Side-chain swaps in a minibinder against an ECF sigma factor domain

The binder covers a mostly helical surface on an ECF-subfamily RNA polymerase sigma-70 factor from Actinomycetes, where nonpolar side chains lie beside charged ones. All structures and changes in binding described here are computational predictions, not measurements.

Target sequence: MVELNRAVAVSMAQGPAAALRIVDELAAAGALSTSHLLPTVRGELLTRVGRTDEARTELERSVRLCGNERERVVLVSKLAVSDSPSRPWRPS

Starting sequence of the 91-residue binder: SIDDELIDDLLQYVRDVREIVDKSGGKGDSKEGFVKAFDKFSDRVKKYAKTPSIEELISVTNVRVLVLIDDVSAEEAEEAIEAIIRDYLDS

A model of the two together, with the target as the first chain:
């Protein structure tokens, strides 16, 4: 958790690319593997650096792991933004 | 109540960060301002030593700020964060 909080602060202070390095190390170590918080942060950072396909993958994982309905609604709306308006995405 | 005071402190952090972003135009030039806002928030919430997982609560709030800061109005962000935090505290 301390490292995830540091990544968010680095994003605000130094930009999303620097923070993404921290988050990628956490993910590689298997940290927070059952928490939706890590893929939420990673997905947002990937969006901000323009890696939208990877961001969508992470946000979808966050939606699957999230246990809070209000938070899930926010994450789903982030998915709609990341899925380009010229190509409709419809879950079956 | 103590939970209400904790939530007020969490929401004040949301407001502090949004104000920094608004004044900087989203450039990130105010890194000292962000560090100060987070340190103030972290110190204030640690006073509430009644919460068994205070670091998790700090992280949830911080993540919500990151996700919402540019997407919705200040009022919508605060309402969403408060609702999420209250659900978290009840679990």
């Amino acid at each position: 958790m301390v490292e995830l909080n540091r990544a968010v602060a680095v994003s605000m202070a130094q930009g999303p690319a620097a923070a993404l390095r921290i988050v990628d190390e956490l993910a590689a170590a298997g940290a927070l593997s059952t928490s939706h918080l890590l893929p939420t942060v990673r997905g947002e950072l990937l969006t901000r650096v323009g890696r939208t396909d990877e961001a969508r993958t992470e946000l979808e994982r966050s939606v699957r792991l999230c246990g809070n309905e209000r938070e899930r609604v926010v994450l789903v709306s982030k998915l709609a933004v990341s899925d380009s308006p010229s190509r409709p995405w419809r879950p079956s | 109540s103590i939970d209400d005071e904790l939530i007020d402190d969490l929401l004040q952090y949301v407001r502090d960060v949004r104000e920094i972003v608004d004044k900087s135009g989203g450039k990130g030039d105010s890194k000292e301002g962000f560090v100060k806002a987070f340190d103030k928030f972290s110190d204030r919430v640690k006073k509430y030593a009644k919460t068994p997982s205070i670091e998790e609560l700090i992280s949830v709030t911080n993540v919500r700020v990151l996700v919402l800061i540019d997407d919705v109005s200040a009022e919508e962000a605060e309402e969403a964060i408060e609702a999420i935090i209250r659900d978290y505290l009840d679990s």

Swaps always refer to the binder, and each variant is compared with the working design, the best one up to that point.

Phe34Tyr alters a ring in binder helix 2 that rests on target Met12 and Ala13. The swap is predicted to be harmless but is not kept. Tyrosine holds Met12 and loses Ala13, and its hydroxyl finds no evident partner.

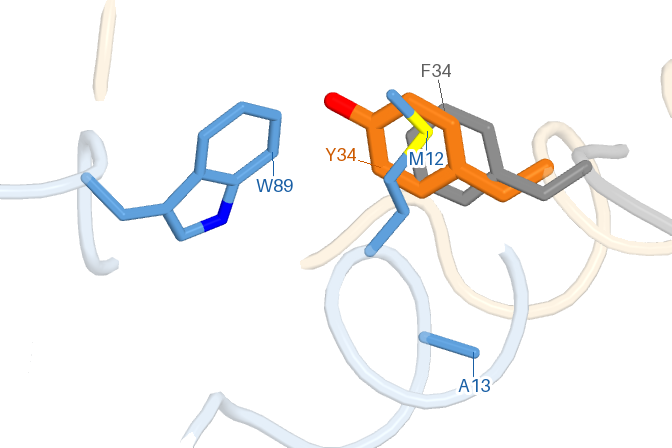
Phe34Tyr near target Met12, Ala13 and Trp89, with the old side chain gray, the new one orange and target residues blue. Each close-up shows one of several predicted models, with close polar atoms joined by dashes; the description keeps to bonds found in a majority of the models.

Phe38Tyr + Leu66Ile + Asp87Glu spans three helices. Phe38 touches target Asn5, while Asp87 bonds to target Asn68 and Arg70. Leu66 lies against target Val8, Met12, Val41 and Glu44, its backbone hydrogen-bonded to Arg48. The variant ranks about level and is set aside. Its placement is uncertain, so this is weak evidence of tolerance.

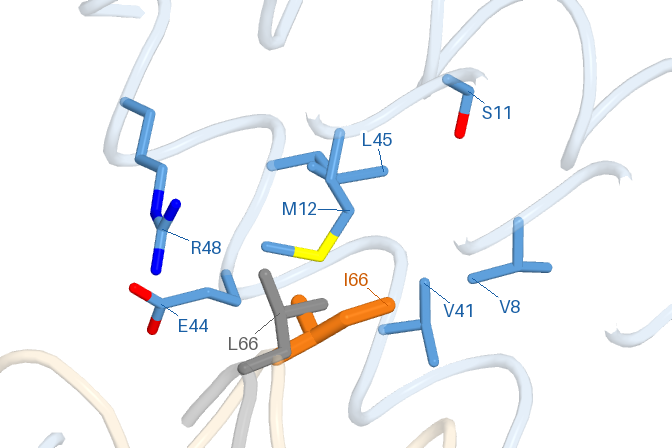
Leu66Ile among target Val8, Met12, Val41, Glu44 and Arg48.

Asn62Leu replaces a helix 3 amide lying against target Val8. Predicted affinity is higher, and this becomes the working design. Leucine contacts both Val8 and Asn5, although binder Leu66 slips off target Val41. A nonpolar side chain probably suits the valine better than an amide that is costly to take out of water.

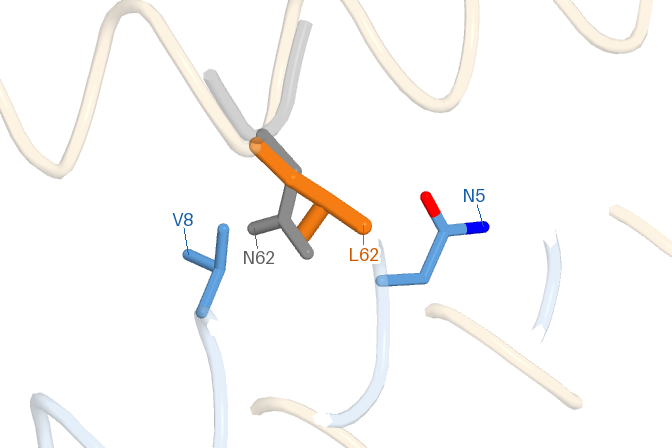
Asn62Leu beside target Asn5 and Val8.

Leu66Tyr + Ile69Trp + Asp70Gln changes Leu66, now against target Val8, Met12, Glu44 and Arg48, and two helix 3 neighbors. Both graze Arg48, and Ile69 also brushes Met12. The combination is predicted to destabilize the complex. No reliable pose emerges, so crowding by the new rings is only a guess.

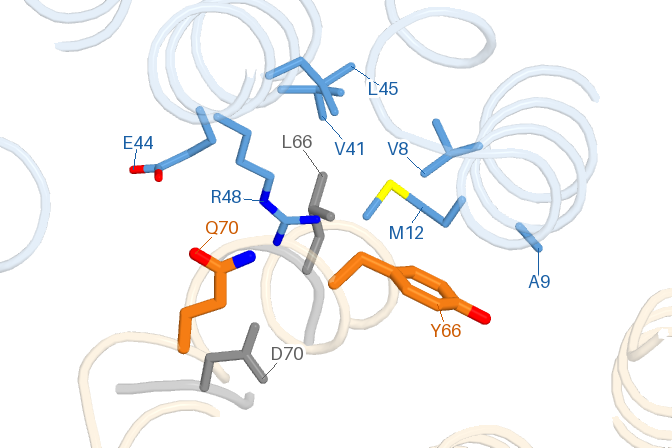
Leu66Tyr and Asp70Gln near target Val8, Met12, Glu44 and Arg48.

Phe38Gly + Leu66Met + Ile84Tyr again replaces Leu66, along with Phe38, which covers target Asn5 and Ala9, and Ile84, which meets target Arg70 and Glu71. It is computed to be unfavorable. The binding geometry is unresolved and no single swap can be blamed, though glycine both removes a ring and tends to weaken helices.

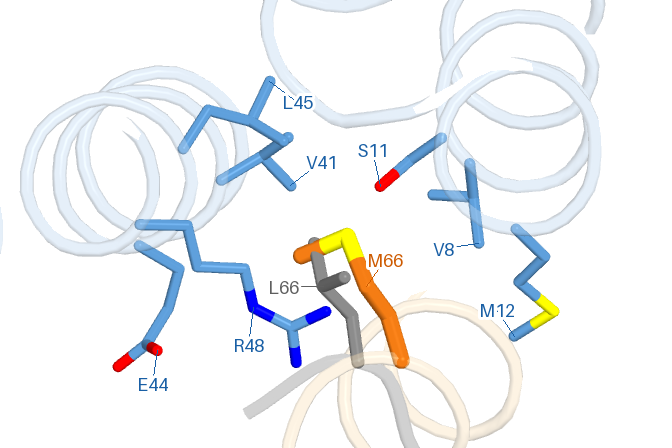
Leu66Met among target Val8, Met12, Val41 and Glu44.

Phe34Ile puts a branched side chain in place of the ring on target Met12 and Ala13. This variant ranks lower. The model cannot place it with confidence, but the earlier tolerance of tyrosine suggests that a flat ring fits here better.

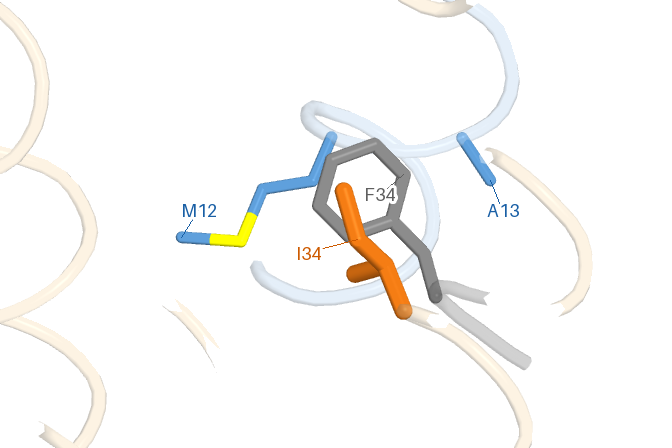
Phe34Ile beside target Met12 and Ala13.

Tyr88Arg changes a helix 4 residue that leans on target Asn68 and Glu71 and hydrogen-bonds to the latter. The swap is predicted to stabilize the complex and is carried forward. Arginine forms a salt bridge with Glu71, so complementary charge is the likely benefit. Elsewhere, binder Leu66 regains target Val41, while binder Asp87 loses its salt bridge to target Arg70.

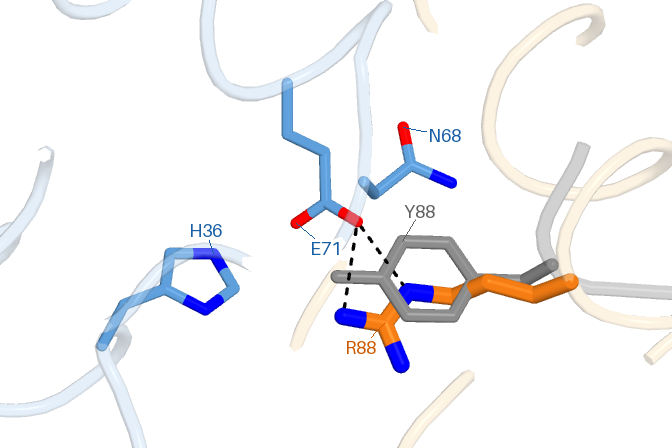
Tyr88Arg near target His36, Asn68 and Glu71.

Arg64Gln + Val67Ile + Ala83Gly alters helices 3 and 4. Arg64 has a hydrogen bond to target His36 and a salt bridge to Glu71, Val67 touches target Glu44 and Lys78, and Ala83 meets target Arg70. Predicted affinity is far higher, and all three swaps enter the working design. Ile67 contacts Thr40, Glu44 and Val74 and keeps a backbone hydrogen bond to Lys78, and binder Leu68 now reaches Val74 too. Gln64 and Gly83 only skim the target. Fuller packing around Val74 may be responsible, and Arg88 may make a second positive charge at Glu71 dispensable, but the contributions cannot be separated.

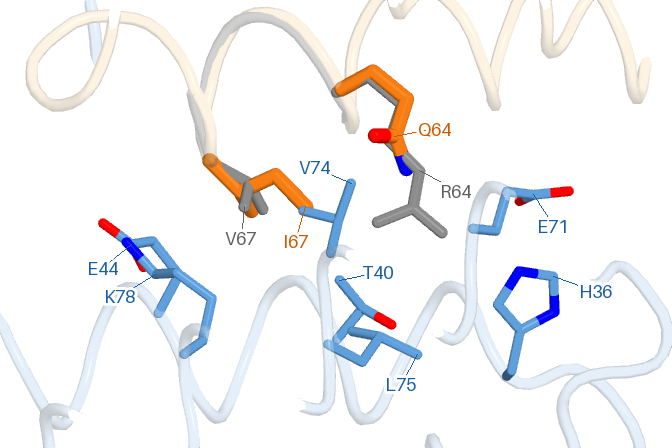
Val67Ile and Arg64Gln near target His36, Thr40, Glu44, Glu71, Val74 and Lys78.

Val35Glu + Phe38Ala + Ile58Arg replaces the ring over target Asn5 and Ala9, plus two residues that graze Ala13 and Asn5, respectively. The set is predicted to be harmful. Glu35 and Ala38 make no lasting contact, and Arg58 remains marginal. Binder Val17 and Val65 gain contact with target Met12, but this may not make up for the missing ring.

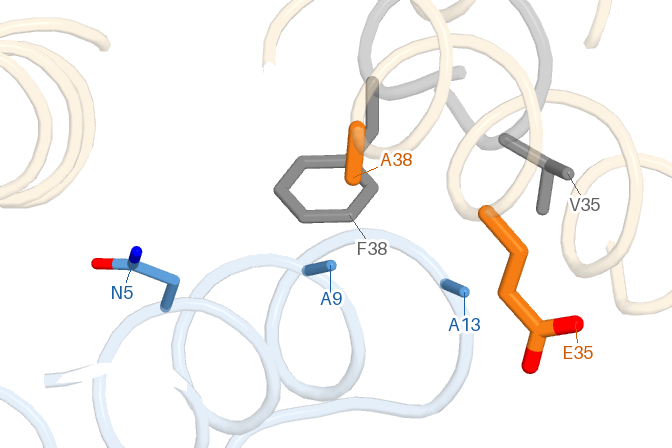
Phe38Ala and Val35Glu near target Asn5, Ala9 and Ala13.

Lys31Arg + Phe38Tyr + Leu66Phe changes the helix 2 lysine on target Ala13, the ring on Asn5 and Ala9, and the leucine on Val8, Met12, Val41 and Glu44. Predicted affinity is lower. Arg31 stays on Ala13, and Tyr38 keeps only Ala9. Phe66 gives up Met12 and Val41 for Ser11, Leu45 and closer contact with Arg48. Binder Leu62 loses target Val8 and binder Phe34 loses Ala13, suggesting that bulkier side chains displace their neighbors.

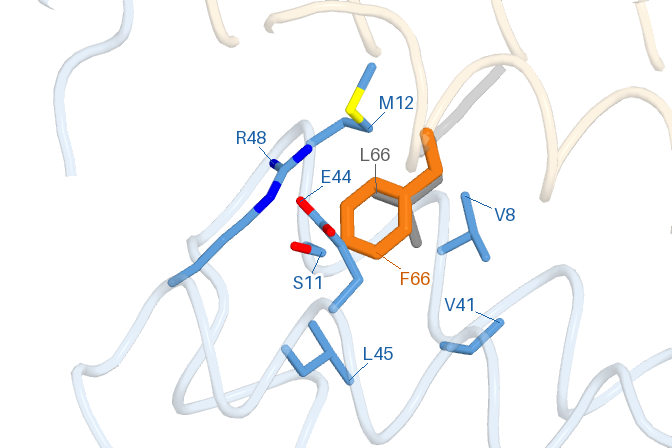
Leu66Phe among target Val8, Ser11, Met12, Val41, Leu45 and Arg48.

Lys31Arg alone changes just the residue on target Ala13. It is computed to be neutral and is not retained. Arginine also reaches Gln14, but the longer reach with the same charge apparently adds little.

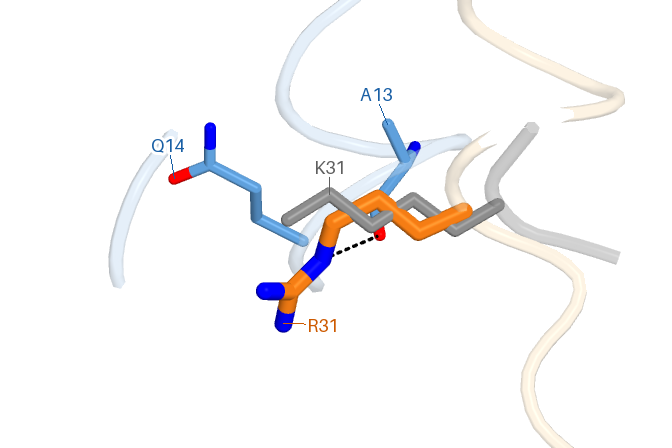
Lys31Arg beside target Ala13 and Gln14.

Lys31Arg + Phe34Tyr + Leu66Phe alters two residues touching target Ala13 and the leucine between target Val8 and Val41. The variant ranks lower. Arg31 hydrogen-bonds to the Ala13 backbone, Tyr34 holds only Met12, and Phe66 shifts as before, with binder Leu62 again losing Val8. Because the other two swaps were each neutral alone, Phe66 is the likeliest cause.

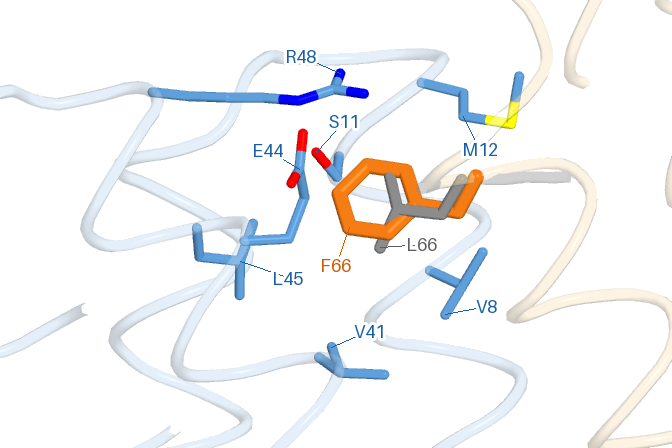
Leu66Phe near target Val8, Met12, Val41 and Leu45.

Phe38Tyr + Tyr48Phe + Leu66Phe combines swaps at the Asn5 and Ala9 contact and the same leucine site with one in a binder loop that has no steady contact. It is predicted to destabilize the complex. Tyr38 keeps the old contacts and Phe48 gains none. Phe66 retains target Met12 this time but still misses Val41, and binder Leu62 once more leaves Val8. The recurring pattern suggests that a ring at 66 is too large.

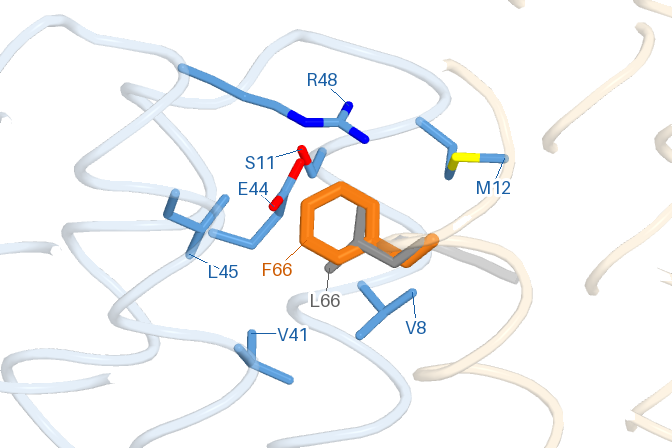
Leu66Phe near target Val8, Ser11, Met12, Glu44 and Leu45.

Leu62Ile moves the branch point of the side chain on target Asn5 and Val8. The swap is computed to be unfavorable. Isoleucine keeps the same partners, while binder Phe34 loses target Ala13. The contacts explain little, but shape appears to matter as well as hydrophobicity.

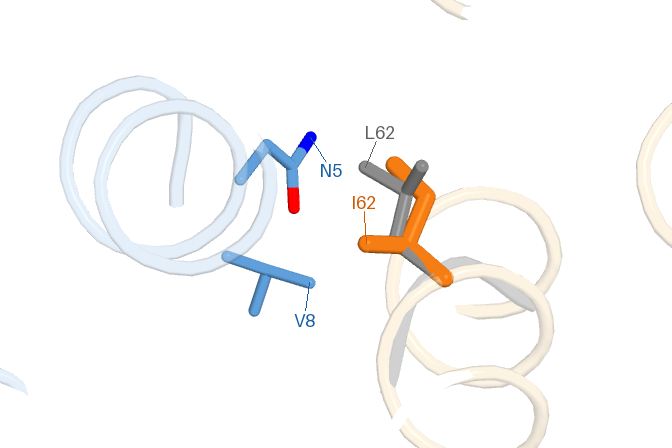
Leu62Ile beside target Asn5 and Val8.

Val63Thr + Ala80Ile + Asp90Ala changes the helix 3 valine on target Leu37, Thr40 and Val41, and two helix 4 residues without stable contacts. Predicted affinity is about the same, and the working design stands. Threonine keeps the valine's partners, probably because their shapes are alike. Ile80 just brushes target Val74, and Ala90 stays clear.

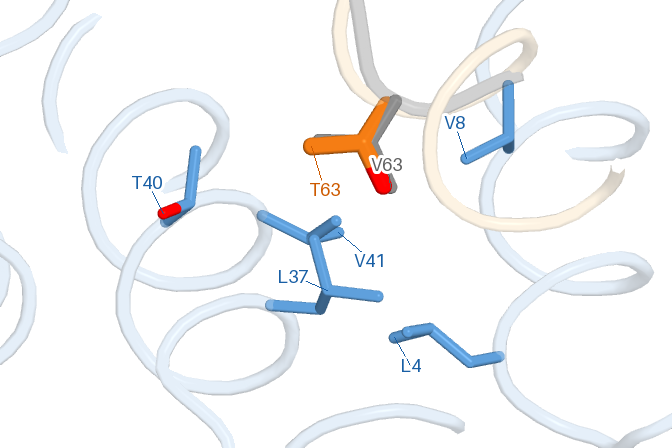
Val63Thr among target Leu4, Val8, Leu37, Thr40 and Val41.

Asp70Gln removes a charge that sits at the fringe of target Arg48. It is predicted to be harmless but is not adopted. Glutamine only grazes Arg48 and Trp89, consistent with a peripheral position.

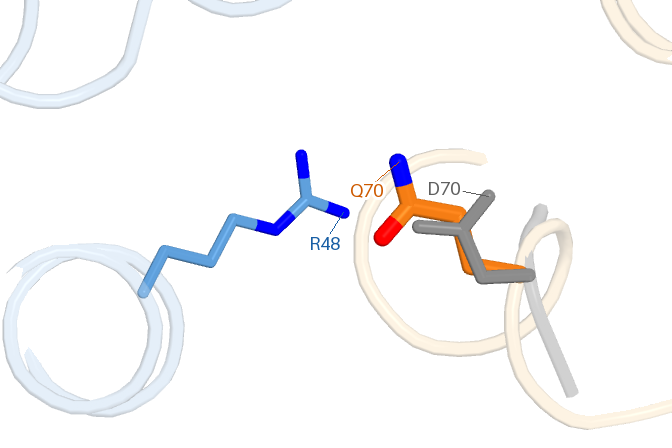
Asp70Gln beside target Arg48.

Phe34Trp + Val63Leu + Gln64Tyr enlarges the residues on target Met12 and Ala13, on Leu37, Thr40 and Val41, and at the edge of Glu71 and Val74. The variant ranks far lower. Trp34 and Leu63 keep their partners, and Tyr64 settles against Val74 and Glu71, hydrogen-bonding to the latter. However, binder Leu66 loses target Val41 and binder Ile67 loses Val74. The combined bulk may wedge helix 3 away from the surface.

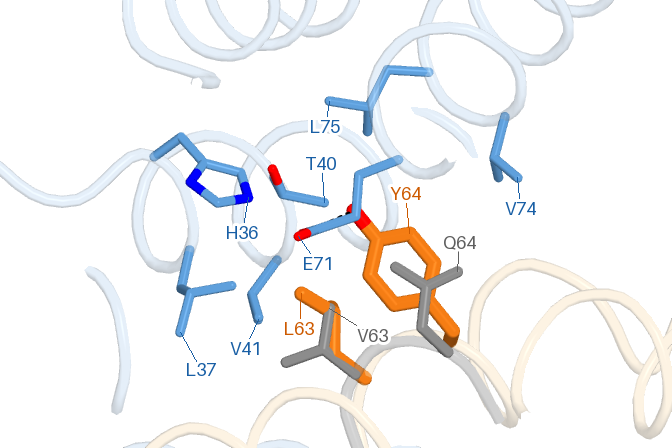
Val63Leu and Gln64Tyr near target Leu37, Thr40, Val41, Glu71 and Val74.

The best design overall carries Asn62Leu + Arg64Gln + Val67Ile + Ala83Gly + Tyr88Arg. It ranks far above the starting design, and its interface is predicted with confidence.

Final sequence: SIDDELIDDLLQYVRDVREIVDKSGGKGDSKEGFVKAFDKFSDRVKKYAKTPSIEELISVTLVQVLILIDDVSAEEAEEAIEGIIRDRLDS

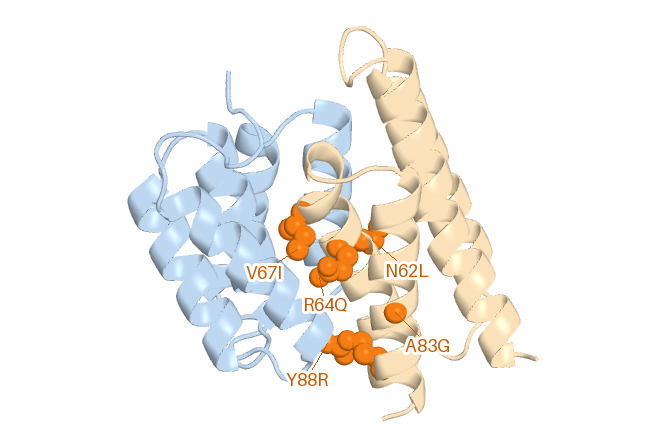
The final complex, with the target pale blue, the binder pale orange and side chains that differ from the start as orange spheres.

Against this target, the predictions favor a closely fitted row of aliphatic side chains on binder helix 3. These are leucine at 62 on target Asn5 and Val8, a valine-sized residue at 63 on Leu37, Thr40 and Val41, and leucine at 66 between Val8, Met12 and Val41. Isoleucine at 67, near target Val74, belongs to the most favorable set of swaps, though it was never tried alone. Phenylalanines at 34 and 38 cover target Met12, Ala13, Asn5 and Ala9.

Around this core, the predictions favor arginine at 88 facing target Glu71. The best design also retains the modelled bonds from binder Ser59 to target Asn5 and from binder Asp71 to target Lys78, while binder positions 31 and 70 accept conservative swaps. Isoleucine at 34 or 62 is disfavored. On the evidence of combined swaps, so are a ring at 66, loss of the ring at 38, and enlarging 34, 63 and 64 together. New contacts are not expected to help when they come at the cost of the existing fit.